# Swapping antibody residues against an S4 domain protein

A tyrosine in a surface loop, with two arginines nearby, marks this site on the RNA-binding S4 domain-containing protein of an Acholeplasmataceae bacterium. The binder is an antibody Fv, with VH and VL each numbered sequentially. All structures and outcomes here are computer predictions, unconfirmed by experiment.

Target: MKTTINIDTAYIKLGQFLKYARITDDGAAAKRFLAENPVLVDGVPESRRGRKLYPGMEITVADGVYVIGKS

Starting design: VH: QVQLVQSGAEVKKPGASVKVSCRASGYTYSGKPISWVRQAPGQGLEWMGWINGYDGDTDYSQKLQGRVTMTTDTSTNTVYMELRTLQSDDTAVYYCARLPTYDDSSGNSGSRAVWGQGTTVTVSS VL: DVVMTQSPLSLPVTLGQPASISCRSSQSLHKGLMKDLLNWFQQGPGQSPRRLIYKASNRASGVPDRFSGSGSGTDFTLKISRVEAEDVGVYYCMQNLQLPLTFGGGTKVEIK

A model of the two together, with the target as the first chain:
């Protein structure tokens, strides 16, 4: 299942993305989630909450695939 | 339709540097994350590092830390890999590659793994 | 680093017969909610690699159905149900659970 997450800014940080996609409830939950769960950005493992995600990037987390779009 | 086109073969002496380019040919492909992978003659594949094409963020293999630099030029849809202080065991074919987690069965090039054609670098006295 | 070990190193096969390649990781290729982050590539003579399988068992677009991947955790297998001449080359597994990305040592498939 591939879900498009549209942003109206140049990028969204990984921690913000997790909250925006409703994978975590807040920033503290995002930090804990990334410590316990790998997230792939275009196939490359990423654990930094501050990682910038740009339109066109593909984010894989658990049982979901997300694409960053621009509205 | 998406292609990764690399610069041509290089012959270098020990101690020199080489800079290999990898240009994306495609629509909004510019800025997509790119891995660099090398293959010595008759040997397997070795991941060298990864560059984020949008902001130039990188992760390098620990083996190559201090000798490798990857950069991006978003205006030309090109990333570069520079390897310094070359030794004879740096002789290899150098590939750039995009390696997404999934492959879209519909043929969407944004989700498909793509490898450049390879750049042969020969380091000899 | 995650060490990827392939066997056999060389696999001579008869046309039309099955082939099986093993890949073992030094640690499990799942963590938390992410599972089986294992890819298979084929590199034909003089060619760039191409992806056959991602996430252990999913065929990439355009890959014939005679290729199948299986396994989980630390043990993975690539099977070719009926080897054809175009299948010659070196096969590599690769994990993308963590950096550095690491490849197996390769399995050379050739027709005997």
């Amino acid at each position: 299942m591939k879900t498009t997450i549209n942003i109206d800014t140049a990028y969204i940080k990984l921690g913000q993305f997790l909250k925006y996609a409703r994978i975590t409830d807040d920033g503290a939950a995002a930090k804990r989630f990334l410590a316990e769960n790998p997230v792939l950005v275009d196939g490359v493992p990423e654990s930094r909450r501050g990682r910038k995600l740009y339109p066109g990037m593909e984010i894989t987390v658990a049982d979901g695939v997300y694409v960053i779009g621009k509205s | 339709q998406v292609q990764l086109v690399q610069s041509g073969a290089e012959v270098k002496k020990p101690g020199a540097s080489v800079k290999v380019s990898c240009r994306a040919s495609g629509y909004t492909y510019s800025g997509k994350p790119i891995s660099w992978v090398r293959q010595a003659p008759g040997q397997g594949l070795e991941w060298m590092g990864w560059i984020n094409g949008y902001d130039g963020d990188t992760d390098y293999s620990q083996k190559l830390q201090g000798r490798v630099t990857m950069t991006t030029d978003t205006s030309t849809n090109t990333v570069y890999m520079e390897l310094r202080t070359l030794q004879s065991d740096d002789t290899a074919v150098y590939y750039c590659a995009r390696l997404p987690t999934y492959d879209d069965s519909s043929g969407n090039s944004g989700s498909r793994a793509v490898w450049g054609q390879g750049t042969t670098v020969t380091v000899s006295s | 680093d995650v060490v990827m070990t392939q066997s056999p190193l060389s696999l001579p096969v008869t046309l039309g017969q099955p082939a099986s390649i093993s890949c073992r990781s030094s640690q499990s290729l799942h963590k938390g909610l992410m599972k089986d982050l294992l890819n298979w590539f084929q590199q034909g003579p003089g060619q760039s690699p191409r992806r056959l399988i991602y996430k252990a068992s999913n065929r990439a677009s355009g890959v014939p159905d005679r290729f199948s991947g299986s396994g989980s955790g630390t043990d993975f297998t690539l099977k070719i149900s009926r080897v054809e001449a175009e299948d010659v080359g070196v096969y590599y597994c690769m994990q993308n659970l963590q950096l550095p990305l690491t490849f197996g040592g390769g399995t050379k498939v050739e027709i005997k």

Each mutant is built on and compared with the reference, the best design so far.

## VH p.Pro33Lys + VL p.Asn96Asp

What do new charges in CDR-H1 and CDR-L3 do? The mutant scores far below the reference. VH Pro33 rests on target Asp42, and VL Asn96 hydrogen-bonds to the backbone of target Gly43. The mutant cannot be placed reliably, and neither swap can be singled out.

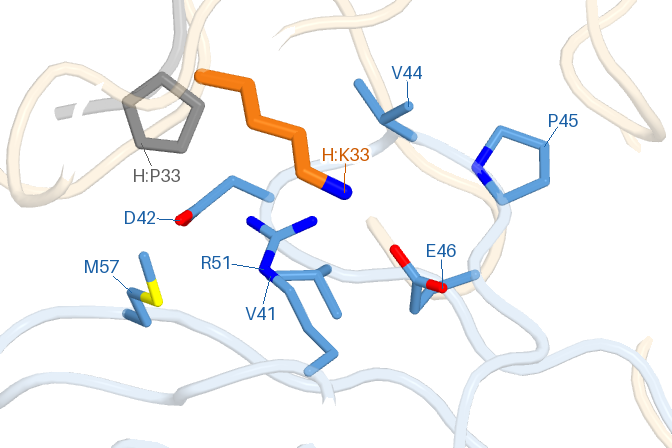
VH p.Pro33Lys overlaid on the earlier pose near target Asp42 and Arg51, with the old side chain gray, the new orange and target residues blue. Here and below, any dashes link polar atoms that lie close in one sampled model; the text goes by what most predictions agree on, which may be fewer bonds.

## VH p.Asp55Tyr + VH p.Tyr102Asn

What if CDR-H2 gains a tyrosine and CDR-H3 loses one? The pair scores below the reference. VH Asp55 hydrogen-bonds to target Tyr54, while VH Tyr102 covers target Thr60 and Val65. Losing either contact could matter, but the new pose is uncertain.

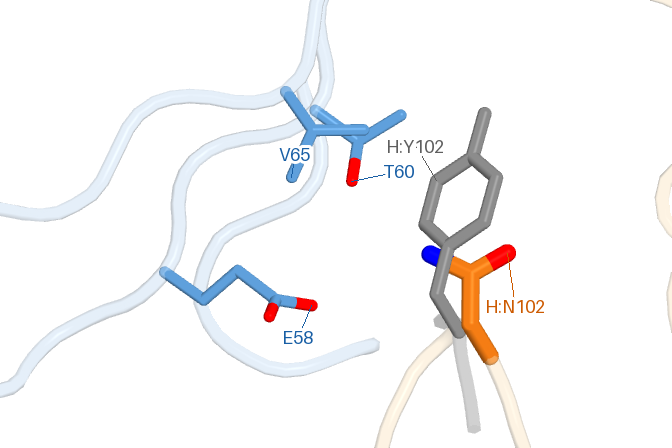
VH p.Tyr102Asn with target Glu58, Thr60 and Val65.

## VH p.Ser109Tyr

How does a ring fare at this CDR-H3 position? It scores far below the reference. The serine has no lasting target contact, and the mutant has no dependable pose, so the contacts leave the drop unexplained.

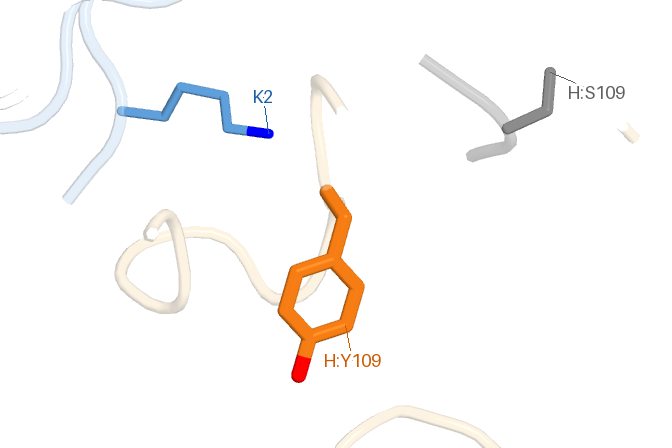
VH p.Ser109Tyr overlaid on the earlier pose near target Lys2.

## VL p.Leu99Pro

What does proline do here in CDR-L3? The score falls far below the reference. VL Leu99 leans on target Pro45, and the mutant's placement is unclear. Proline restricts the backbone and may distort the loop.

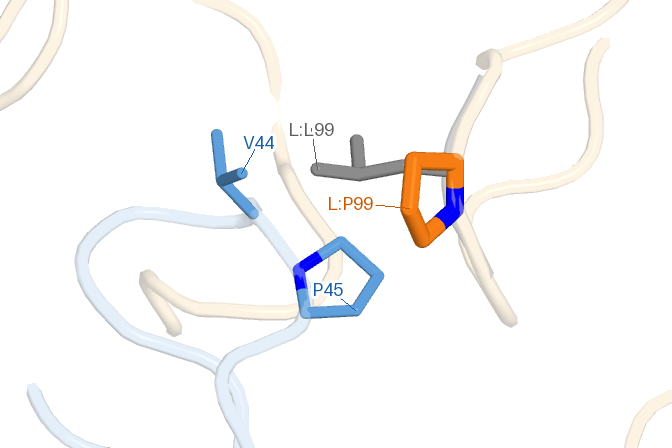
VL p.Leu99Pro overlaid on the earlier pose near target Val44 and Pro45.

## VH p.Tyr102Pro

How does proline compare with tyrosine in CDR-H3? This mutant also scores far below the reference. No trustworthy pose emerges. Like asparagine earlier, proline removes the aromatic cover over target Thr60 and Val65, and it may also bend the loop.

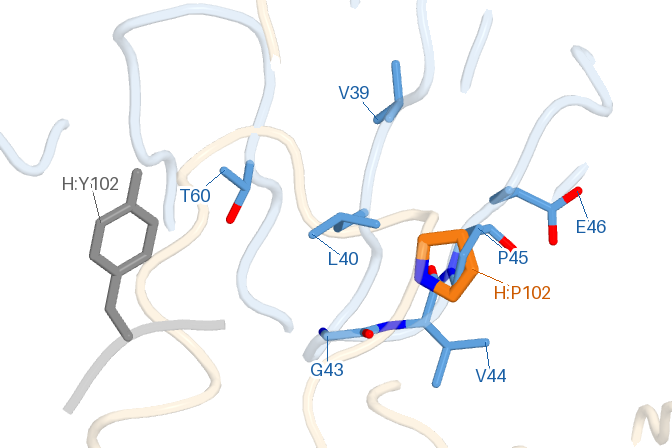
VH p.Tyr102Pro overlaid on the earlier pose near target Leu40, Gly43 and Thr60.

## VH p.Ser111Trp + VL p.Leu101Arg

What happens with larger side chains in CDR-H3 and CDR-L3? Together they score far below the reference. VH Ser111 hydrogen-bonds to target Lys2, and VL Leu101 touches target Pro45. Bulk or charge could disturb these contacts, but the pose is too uncertain to tell.

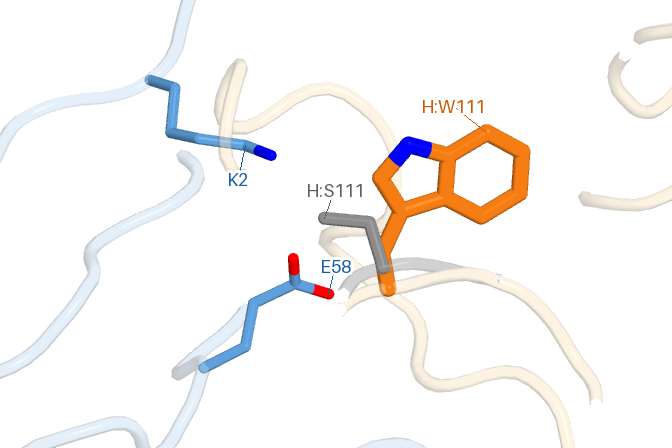
VH p.Ser111Trp overlaid on the earlier pose near target Lys2 and Glu58.

## VH p.Asn52His

What does histidine change in CDR-H2? It scores about level with the reference and is not kept. Asparagine only grazes target Arg51, Tyr54 and Met57, whereas histidine hydrogen-bonds to Arg51 and presses against it and Met57. VH Asp55 and Asp57 gain salt bridges to that arginine, but VH Trp50 loses contact with it and VH Thr101 loses its bond to target Thr60. Gains and losses seem to cancel.

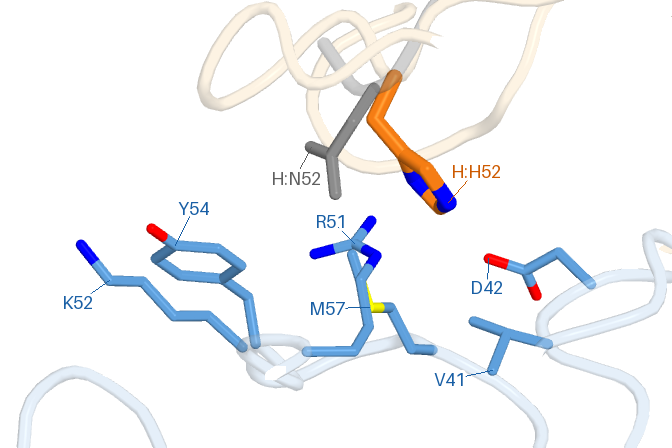
VH p.Asn52His with target Arg51, Tyr54 and Met57.

## VH p.Thr101Tyr

What if this CDR-H3 threonine becomes aromatic? The result scores far below the reference. Threonine nestles against target Leu40 and Thr60, hydrogen-bonding to Thr60 and the Gly43 backbone. Tyrosine is probably too large for that arrangement, though its pose is unresolved.

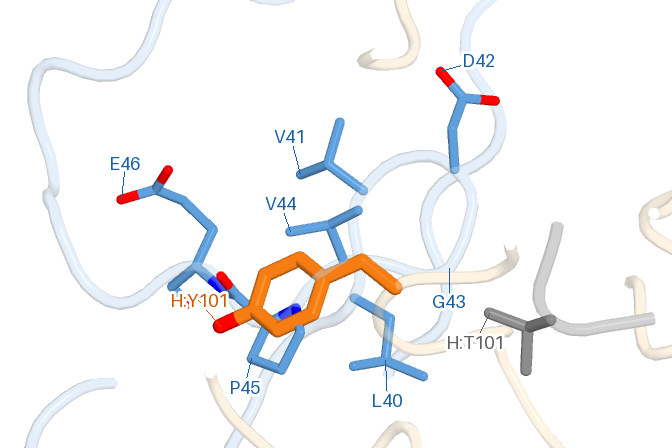
VH p.Thr101Tyr overlaid on the earlier pose near target Leu40, Asp42 and Gly43.

## VH p.Tyr54Ile + VL p.Gly32Arg

How do isoleucine in CDR-H2 and arginine in CDR-L1 fare? They score far below the reference. VH Tyr54 lies against the target's own Tyr54, and VL Gly32 skims target Glu36 and Asn37. With no reliable pose, lost aromatic contact and new crowding are both possible causes.

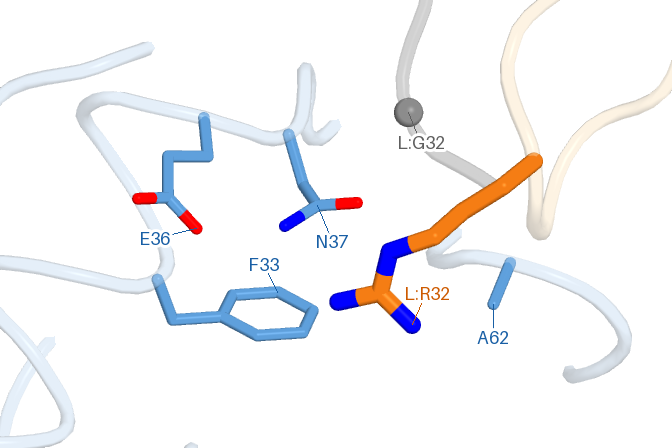
VL p.Gly32Arg overlaid on the earlier pose near target Glu36 and Asn37.

## VH p.Leu99Thr

What does a smaller, polar residue do at the base of CDR-H3? It scores above the reference and takes its place. Both side chains only brush target Asp42 and Gly43, and VL Met34 loses contact with target Ala62. The contacts do not explain the gain, which may come from loop shape.

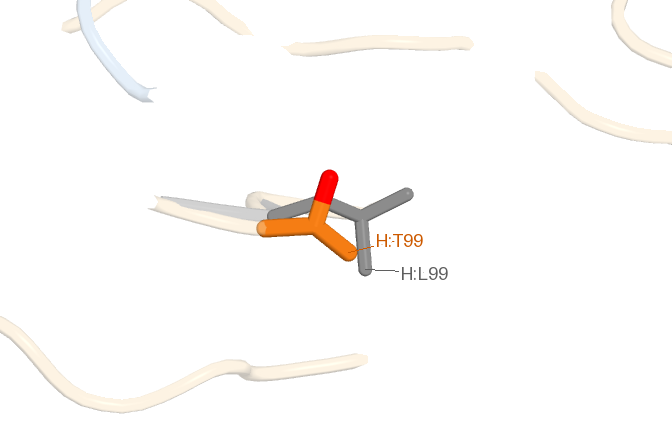
VH p.Leu99Thr, with no target residue close enough to draw.

## VL p.Leu101Thr

How does the same swap fare in CDR-L3? The score is essentially unchanged, so leucine stays. Threonine touches target Pro45 as leucine does, suggesting that a smaller uncharged side chain suffices.

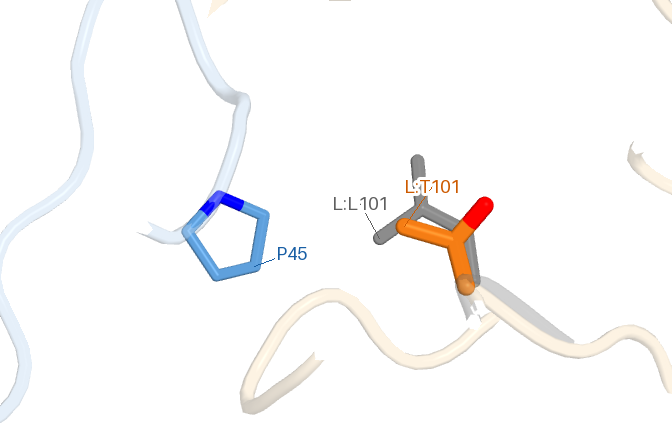
VL p.Leu101Thr with target Pro45.

## VL p.Leu99Val

What about a shorter hydrophobic residue nearby in CDR-L3? Valine roughly ties with the reference and is set aside. It preserves leucine's contact with target Pro45, so proline's earlier drop more likely reflects backbone shape than size.

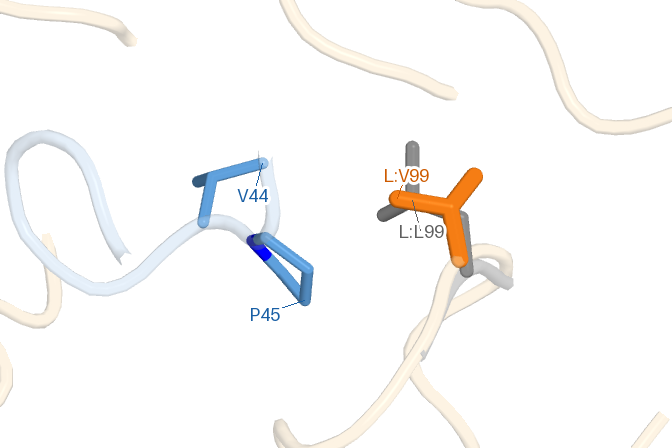
VL p.Leu99Val with target Val44 and Pro45.

## VH p.Asp57Trp

What if a CDR-H2 acid becomes aromatic? The mutant scores about even with the reference, which stands. Aspartate now forms salt bridges with target Arg48 and Arg51, while tryptophan lies against both. Aromatic rings can interact favorably with arginine, which may offset the lost charge.

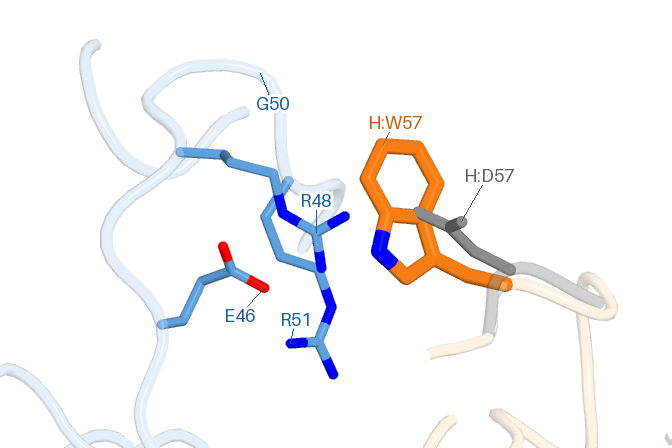
VH p.Asp57Trp with target Arg48 and Arg51.

## VH p.Ser111Thr + VL p.Gly32Ala

What does an extra methyl do in both CDR-H3 and CDR-L1? The combination scores below the reference. VL Ala32 meets target Asn37 more closely than glycine does, but VH Thr111 loses serine's hydrogen bond to target Lys2. That loss, or reduced flexibility without glycine, could be responsible.

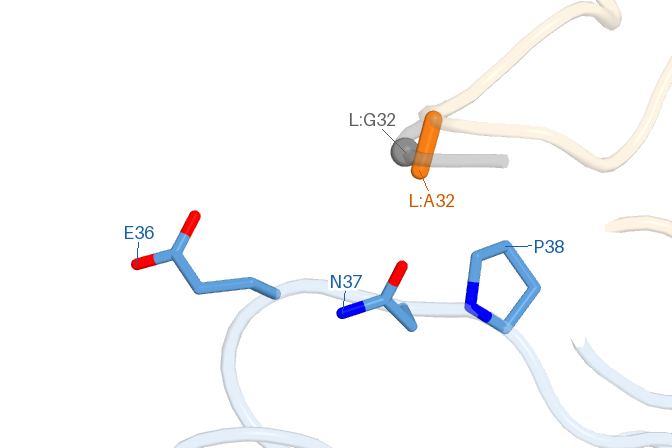
VL p.Gly32Ala with target Glu36, Asn37 and Pro38.

## VH p.Ser109Tyr + VL p.His30Arg

How does the CDR-H3 tyrosine fare alongside a CDR-L1 arginine? This mutant scores above the reference, and both swaps carry forward. Where serine makes no lasting contact, VH Tyr109 spreads over target Gly56, Val67 and Gly69, and its backbone hydrogen-bonds to target Lys2. VH Pro100 also settles against target Asp42. Neither residue at VL position 30 holds a target contact.

The same tyrosine scores far below the starting design when added alone. Its effect therefore seems to depend on VH Thr99, VL Arg30 or both, and neither swap earns sole credit.

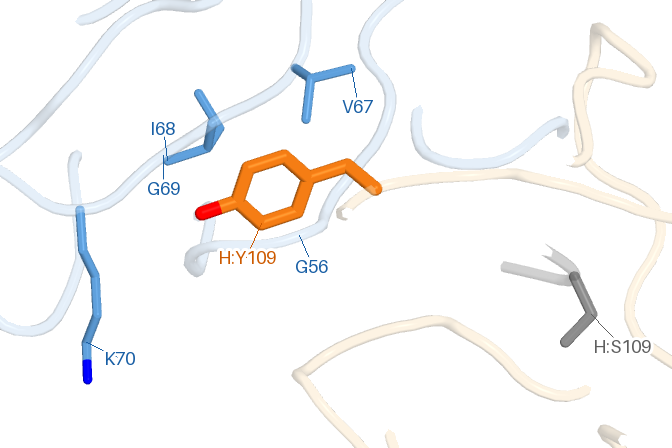
VH p.Ser109Tyr with target Gly56, Val67 and Gly69, the old binder overlaid on the new pose.

## VH p.Pro100Val

What follows from replacing a CDR-H3 proline? Valine scores below the reference. It trades proline's close contact with target Asp42 for a hydrogen bond between backbones, and VH Thr99 and Ser111 gain bonds to target Asp42 and Lys2, respectively. However, VH Tyr109 loses its bond to Lys2, and VH Asp104 no longer rests against that lysine. Proline's rigidity may help position the loop.

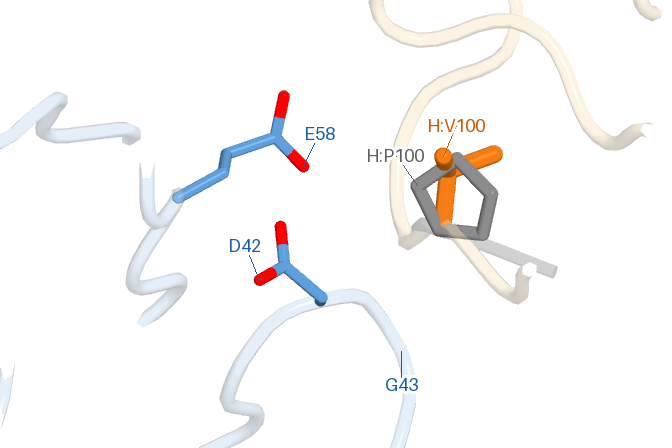
VH p.Pro100Val with target Asp42, Gly43 and Glu58.

## VH p.Pro33Thr

What does threonine do in CDR-H1? It scores above the reference and is kept. Proline merely rests on target Asp42. Threonine retains that contact, hydrogen-bonds to Asp42 through both backbone and side chain, and also bonds to target Arg51. Its hydroxyl and backbone NH, which proline lacks, plausibly explain the gain, even though VH Pro100 loses contact with Asp42.

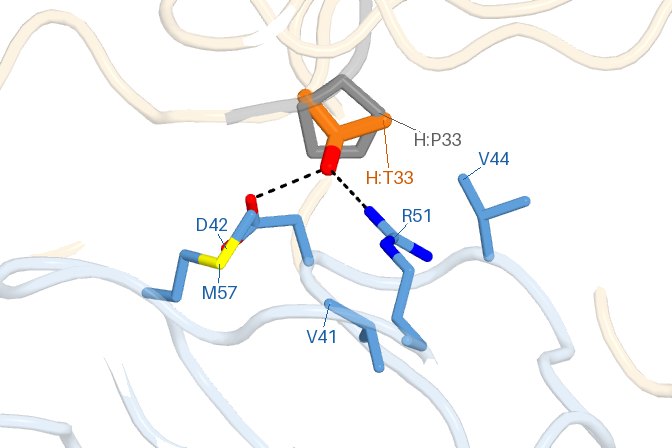
VH p.Pro33Thr with target Asp42 and Arg51.

## What this target wants

The best design carries VH p.Pro33Thr + VH p.Leu99Thr + VH p.Ser109Tyr + VL p.His30Arg. It scores far above the start, with a confidently predicted interface.

Final design: VH: QVQLVQSGAEVKKPGASVKVSCRASGYTYSGKTISWVRQAPGQGLEWMGWINGYDGDTDYSQKLQGRVTMTTDTSTNTVYMELRTLQSDDTAVYYCARTPTYDDSSGNYGSRAVWGQGTTVTVSS VL: DVVMTQSPLSLPVTLGQPASISCRSSQSLRKGLMKDLLNWFQQGPGQSPRRLIYKASNRASGVPDRFSGSGSGTDFTLKISRVEAEDVGVYYCMQNLQLPLTFGGGTKVEIK

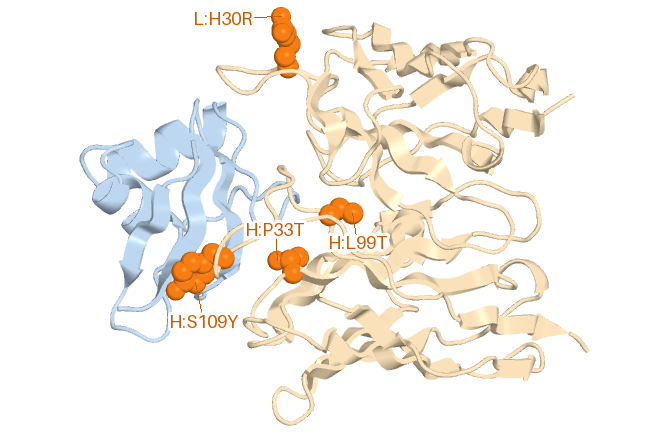
The final complex, with the target pale blue, the binder pale orange and side chains that differ from the start as orange spheres.

The predictions favor small hydrogen-bonding residues against the target's loop and strands. VH Thr33 engages target Asp42 and Arg51, VH Thr101 bonds to target Glu58 and Thr60, and VL Asn96 meets the target Gly43 backbone. Aromatic rings cover neighboring patches: VH Trp50 on target Val44 and Arg51, VH Tyr54 on target Tyr54, VH Tyr102 on target Thr60 and Val65, and VH Tyr109 on target Val67 and Gly69. That last ring is favored only in the company of VH Thr99 and VL Arg30.

Acidic VH Asp104 pairs with target Lys2, and VH Asp57 with target Arg48 and Arg51, where tryptophan does about as well. VL Met34 supplies hydrophobic contact with target Pro38, Thr60 and Val61. Target Pro45 accepts modest uncharged side chains: leucine or valine at VL 99, and leucine or threonine at VL 101.

The predictions disfavor proline at VL 99 or VH 102, tyrosine at VH 101, and valine in place of VH Pro100. Swaps at VH Ser111 and VL Gly32 also deserve caution, although they appear only in pairs.